# Shaping a minibinder against YoeB

The binder covers a surface of YoeB, a putative mRNA interferase from Bacteroidota, where an N-terminal strand lies beside helices. Phenylalanines, a methionine and a leucine form a hydrophobic patch there, bordered by lysines and acidic residues.

Target sequence: MSFGFTSQFKKDFKKLKSENSKLSSKVMELLFSIEDCLNRPLEGIGQPELLKGNLARCYSRRINQKHRLIYTYSSKDKIELISCYGHYSDK

The 71-residue binder meets this surface with two helices and their connecting loop.

Starting binder: MKSEREREREEREMRRLKLALRLVKDFKRSVYEDGGDEDELKAFVDEMADYFGGDENAEELKKEVKKILKQ

In silico complex, binder last:
């Protein structure tokens, strides 16, 4: 299992941590759940869903009402972490 | 002799520690290879330490992270 991190994700995570450490802690719980459910990508915490449209092949898990973790599987054992601040529909 | 529940808990804790160390290593690599801020790396490392702060693995995590950050 290996991870890629976009520039956006790195920026987002720092922002979450500084504003409310419960949010960054939730991201960690989501990452553990993603690993636990590696063969079952729509299972686990955070109401995982497969996105459509221009975010096709990306998954979303809920951090809270405002924020989503967006990620994709680049191979069987590699996950690319894309963003974790805000909601993708807000652009 | 350990109970089945104790063995399962220890295995889960070990998996999560290994994942955390992998995440720190991959995040650091991304900061230096793909671009990023050392404050972003610090925020990520601090969250890992906080997450395991009350865990018996916290000191081992801190030790291993310190090695990763020196590289």

All structures and effects on binding here are computed predictions, untested by experiment. Each candidate is made from the best design so far, called the incumbent. Residues belong to the binder unless marked as the target's.

## Candidate 1

Following Ala43Gln + Tyr51Lys, the binder is predicted to bind far more weakly. On helix 2, Tyr51 lies against target Met28, Glu29 and Phe32. Lysine forms a salt bridge with that glutamate but leaves the methionine, while Gln43 only grazes target Lys14, where alanine fitted closely. The new charge pair apparently cannot repay the lost packing.

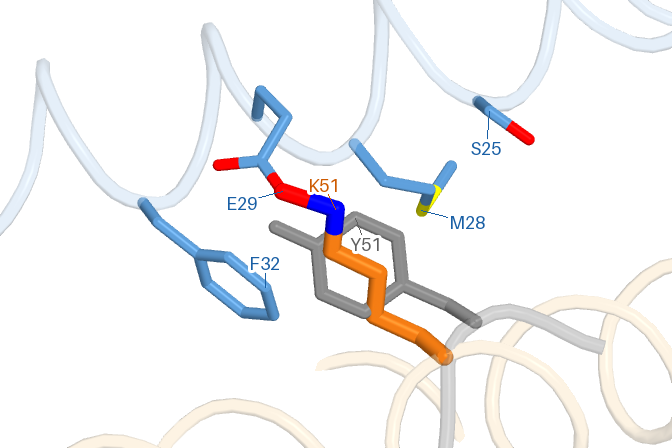
Tyr51Lys beside target Met28, Glu29 and Phe32, with the old side chain gray, the new one orange and target residues blue. Each close-up shows one of several predicted models, with close polar atoms joined by dashes; a bond that most other predictions lack is treated as absent in the text.

## Candidate 2

Against the incumbent, Arg22Val + Tyr51Ile is expected to lose on binding. Isoleucine retains target Met28 and Phe32 but misses target Glu29. On helix 1, valine scarcely reaches target Phe3, against which Arg22 rested. Both side chains are more hydrophobic yet shorter, so reach may matter.

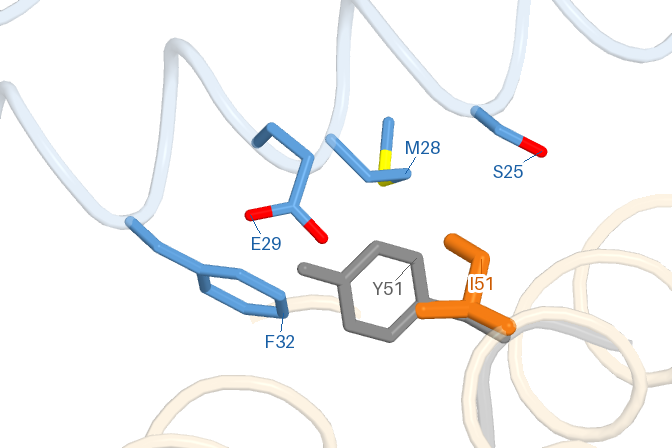
Tyr51Ile with target Met28, Glu29 and Phe32.

## Candidate 3

The binder with Arg16Ile + Ala43Trp is predicted to bind far less avidly than the incumbent. Ile16, on helix 1, still meets target Phe32 but cannot keep arginine's salt bridge to target Asp36. Tryptophan extends beyond target Lys14 to target Phe13 and Lys17, while Glu47 loses its hydrogen bond to the backbone of target Ser25. The bulky ring may gain contact at its neighbours' expense.

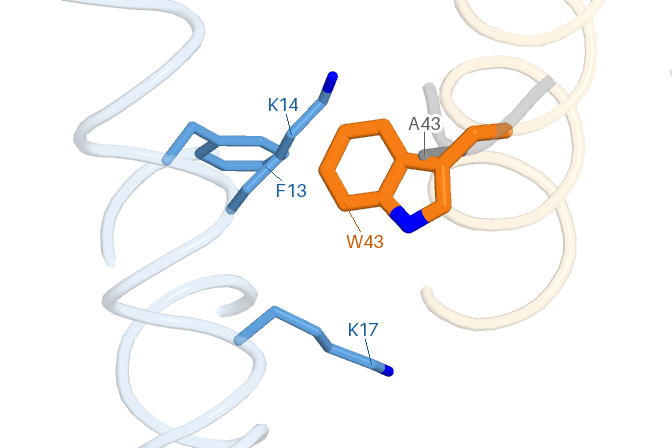
Ala43Trp with target Phe13, Lys14 and Lys17, the old binder superimposed on the new pose.

## Candidate 4

With Phe27Ile + Glu47Tyr, predicted binding moves downward. Phe27, on helix 1, spans target Phe5, Phe9 and Lys10, whereas isoleucine reaches only the first. On helix 2, Glu47 pairs with target Lys17 and hydrogen-bonds to target Ser24 and the Ser25 backbone. Tyrosine lies against target Phe13, Lys14 and Lys17 but replaces none of these polar links.

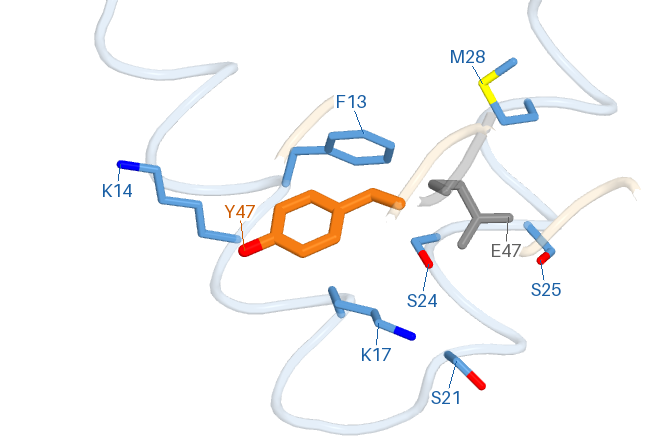
Glu47Tyr among target Phe13, Lys14, Lys17, Ser24 and Ser25.

## Candidate 5

Following Asp37Leu + Ala43Leu, modelled binding is much weaker. Loop position 37 gives up only a glancing contact with target Lys14, and Leu43 touches that lysine as alanine did. Nearby, however, Glu40 loses its packing against target Lys10 and Lys14, so crowding at position 43 is a possible cause.

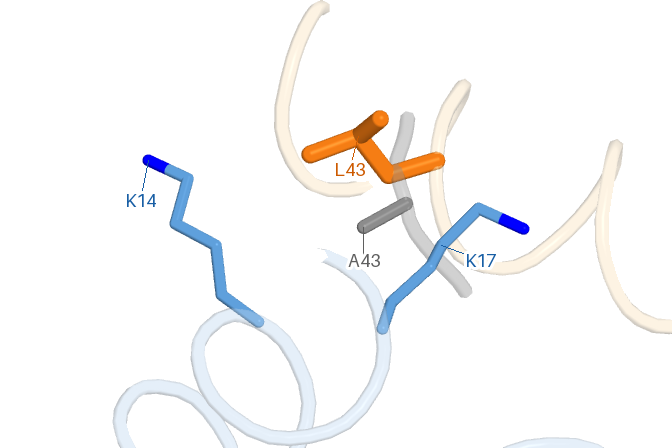
Ala43Leu beside target Lys14 and Lys17.

## Candidate 6

Against the incumbent, Phe27Leu + Asp37Gln is predicted to win on binding, and this candidate replaces the starting design. Leucine keeps target Phe5 and Lys10 but releases target Phe9, and Gln37 has no lasting contact with the target. The salt bridge to target Asp36 passes from Arg16 to Arg15. These contacts do not explain the gain.

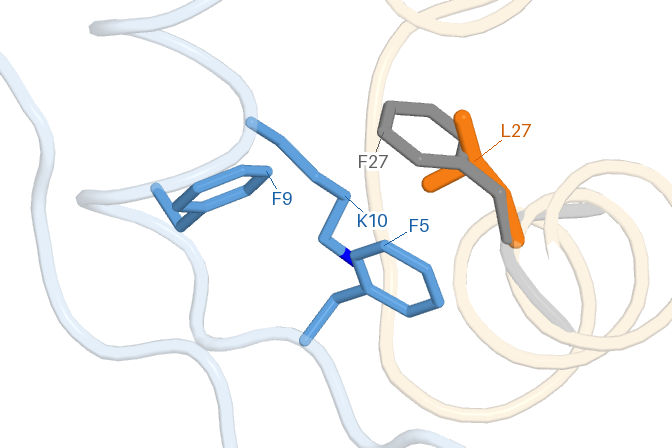
Phe27Leu with target Phe5, Phe9 and Lys10.

## Candidate 7

The binder with Asp46Tyr + Glu47Ile is expected to bind less avidly than the new incumbent. Tyr46, on helix 2, leans on target Lys17, which aspartate only brushed. Ile47 stays against target Phe13, but its side chain cannot hydrogen-bond, and target Lys17 loses its salt bridges to both Glu47 and Asp50. Packing seems a poor substitute for polar partners here.

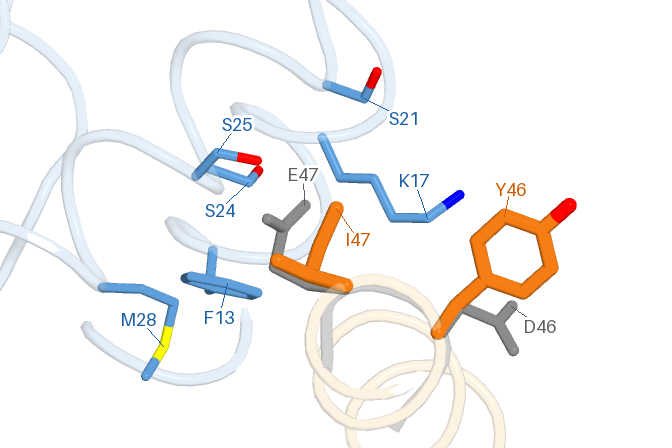
Asp46Tyr + Glu47Ile near target Phe13, Lys17, Ser21 and Ser24.

## Candidate 8

For Val31Met + Tyr51Phe, the computed direction of binding is downward. Met31, on helix 1, settles against target Lys10, which valine hardly reached. Phe51 keeps tyrosine's packing partners without the hydroxyl, but Glu47 parts from target Met28 and Phe52 from target Phe32. The cost may be indirect and could come from either change.

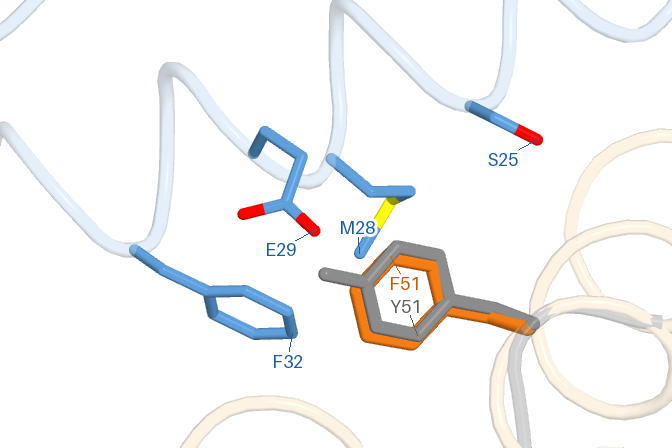
Tyr51Phe beside target Met28, Glu29 and Phe32.

## Candidate 9

Following Glu47Arg + Asp50Glu, the binder is predicted to bind more weakly. Arginine retains much of the packing and hydrogen-bonds to the backbone of target Ser21. Neither position now forms a salt bridge with target Lys17, although Glu50, one helical turn along, remains acidic. Preserving a charge need not preserve the geometry of its pairing.

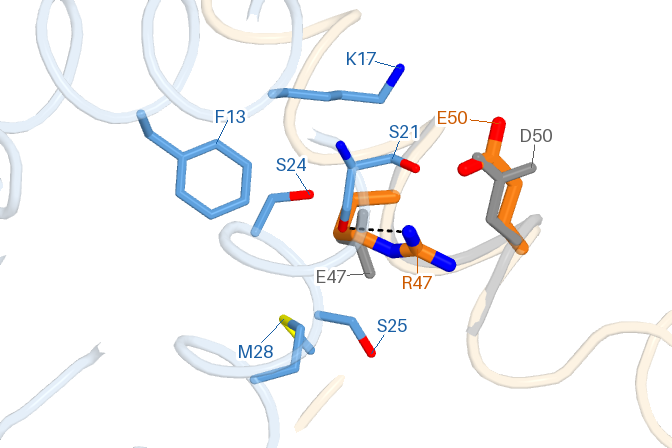
Glu47Arg + Asp50Glu with target Lys17, Ser21, Ser24 and Ser25.

## Candidate 10

Against the incumbent, Glu40Arg + Phe44Val loses heavily on predicted binding. Glu40, on helix 2, sits among target Lys10, Lys11 and Lys14, and arginine brings a positive charge close to target Lys11. Val44 keeps phenylalanine's contact with target Phe13 but loses target Met28. Repulsion and thinner hydrophobic packing may both contribute.

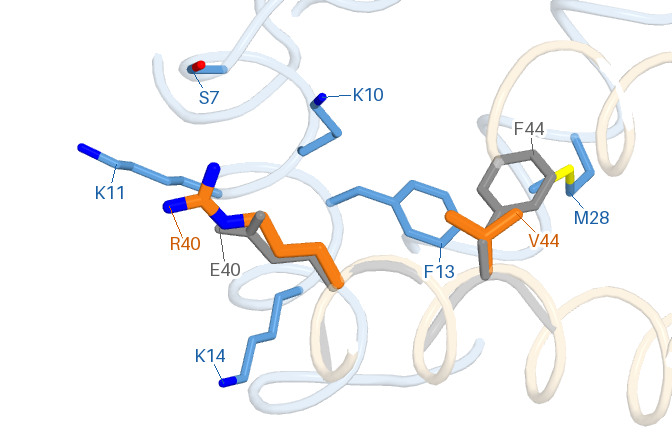
Glu40Arg + Phe44Val with target Lys10, Lys11, Phe13, Lys14 and Met28.

## Candidate 11

The binder with Leu19Val + Asp26Tyr is expected to bind far less avidly. Both helix 1 positions face target Phe3. Valine loses contact with it, while tyrosine trades aspartate's hydrogen bond to its backbone for one to the backbone of target Met1. Tyrosine covers more of the strand, but a bond to the chain's end may be a poorer anchor.

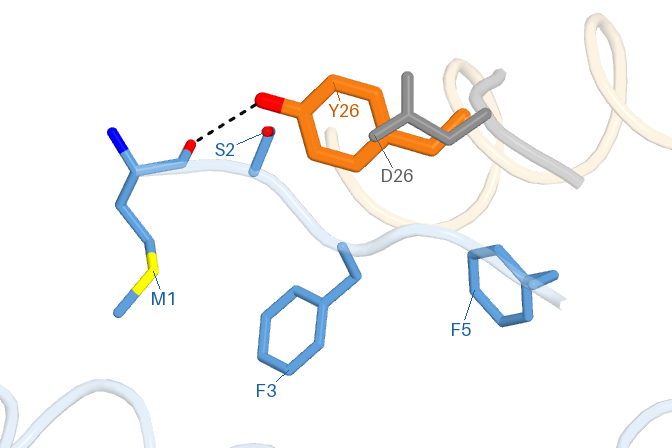
Asp26Tyr along target Met1, Ser2, Phe3 and Phe5.

## Candidate 12

With Arg16Gln + Glu47Arg, predicted binding falls steeply. Gln16 preserves the contact with target Phe32. Arg47 still hydrogen-bonds to target Ser24, but leaves target Phe13 and Met28 and puts a like charge near target Lys17. An attraction has probably become a repulsion.

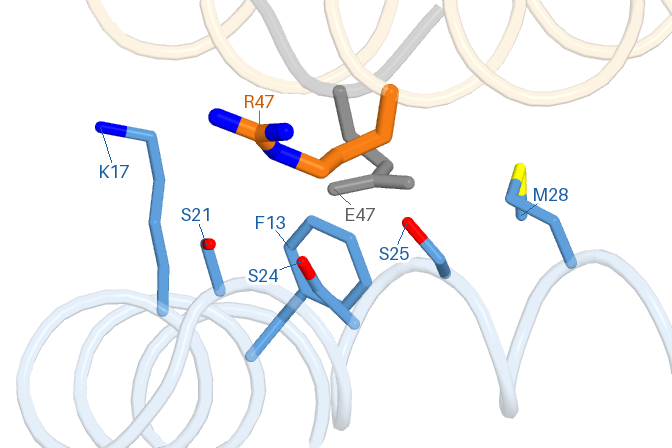
Glu47Arg among target Phe13, Lys17, Ser24 and Met28.

## Candidate 13

Following Leu27Phe + Glu47Gln, the binder is predicted to bind more strongly and becomes the incumbent. The restored Phe27 regains target Phe9. Glutamine, nearly glutamate's shape, stays against target Phe13 and Met28 and hydrogen-bonds to target Lys17 and Ser24. Phe44 also gains target Phe5, and Met48 gains target Phe32. Neither change can be credited alone, but the salt bridge at position 47 appears dispensable when fit and hydrogen bonding survive.

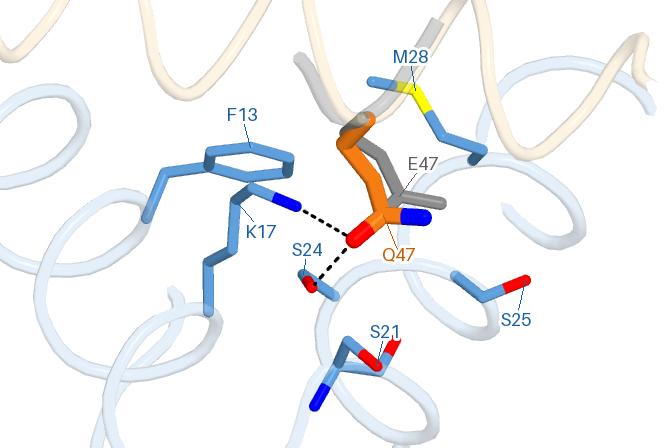
Glu47Gln among target Phe13, Lys17, Ser24 and Met28.

## Candidate 14

Against the incumbent, Ala20Gly + Glu40Tyr roughly ties on predicted binding and is not carried forward. Position 20, on helix 1, only skims target Phe32 either way. Tyr40 lies against target Lys10, Lys11 and Lys14 as glutamate did, suggesting that this position does not require a negative charge.

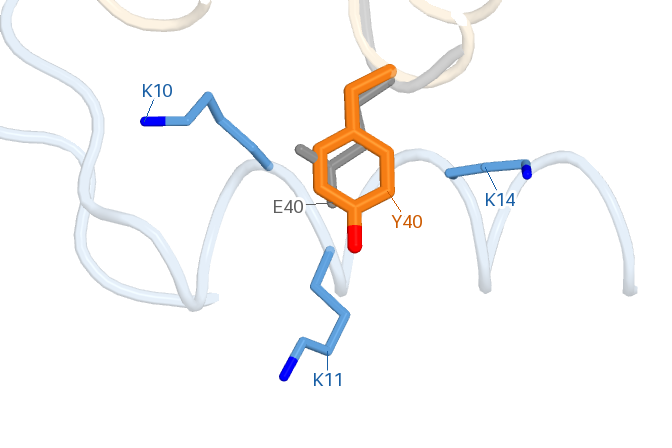
Glu40Tyr beside target Lys10, Lys11 and Lys14.

## Candidate 15

The binder with Arg22Gln + Gly54Arg is modelled to bind less avidly. Glutamine loses most of arginine's contact with target Phe3, and Met48 separates from target Phe32. Loop position 54 makes no stable target contact before or after, though replacing a flexible glycine could strain the binder itself.

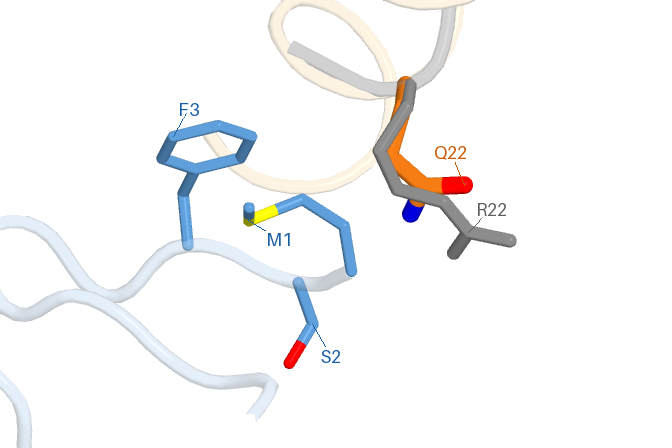
Arg22Gln near target Met1, Ser2 and Phe3.

## Candidate 16

For Leu19Val + Phe52Leu, computed binding shifts downward. Valine keeps target Phe32 and Glu35 but loses target Phe3. On helix 2, Leu52 hardly reaches target Phe32, against which the phenylalanine ring rested. Both smaller side chains seem to leave the target's aromatic rings less covered.

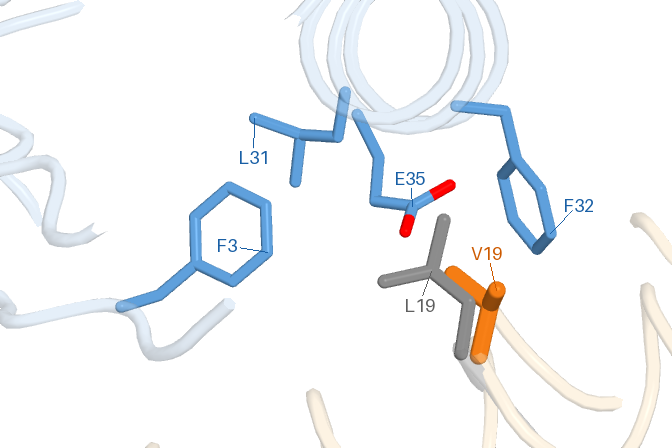
Leu19Val with target Phe3, Leu31, Phe32 and Glu35.

## Candidate 17

Following Leu19Val + Asp34Glu, predicted binding is weaker. This time valine retains all of leucine's partners, including target Phe3, and position 34 on helix 1 remains marginal beside target Phe5 and Lys10. Met48 loses target Phe32, but the contacts offer no clear explanation.

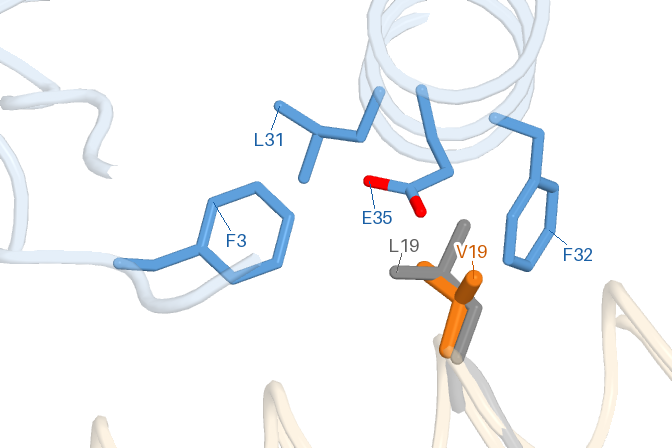
Leu19Val beside target Phe3, Leu31, Phe32 and Glu35.

## What this target wants from a binder

The best design is candidate 13, predicted to bind far more strongly than the start. Because position 27 returns to phenylalanine, its net changes are Asp37Gln + Glu47Gln.

Final binder: MKSEREREREEREMRRLKLALRLVKDFKRSVYEDGGQEDELKAFVDQMADYFGGDENAEELKKEVKKILKQ

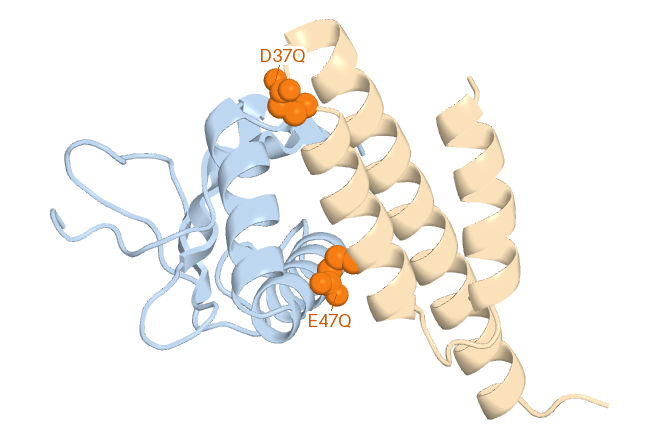
The final complex, with the target pale blue, the binder pale orange and the Asp37Gln and Glu47Gln side chains as orange spheres.

Since changes come in pairs, preferences at single positions are inferences. The predictions favor broad coverage of the hydrophobic patch. Leu19, Leu23 and the long Arg22 side chain meet target Phe3. Phe27 and Phe44 meet target Phe5, although leucine is tolerated at 27. Met48, Tyr51 and Phe52 together cover target Met28 and Phe32.

Around the patch, they favor polar side chains of suitable length. Asp26 and Ser30 hydrogen-bond to the target strand's backbone, while Asp39 and Asp50 pair with target Lys14 and Lys17, respectively. Position 47 suits glutamine or glutamate, which combine packing with polar links to target Lys17 and Ser24. Position 40 accepts glutamate or tyrosine, and Gln37 is retained without an evident contact role.

The predictions disfavor enlarging Ala43, placing arginine at 40 or 47 beside the target's lysines, and putting tyrosine at 26 or either tyrosine or isoleucine at 47. They also argue against replacing Tyr51 or shortening the side chains at 19, 22, 44 and 52.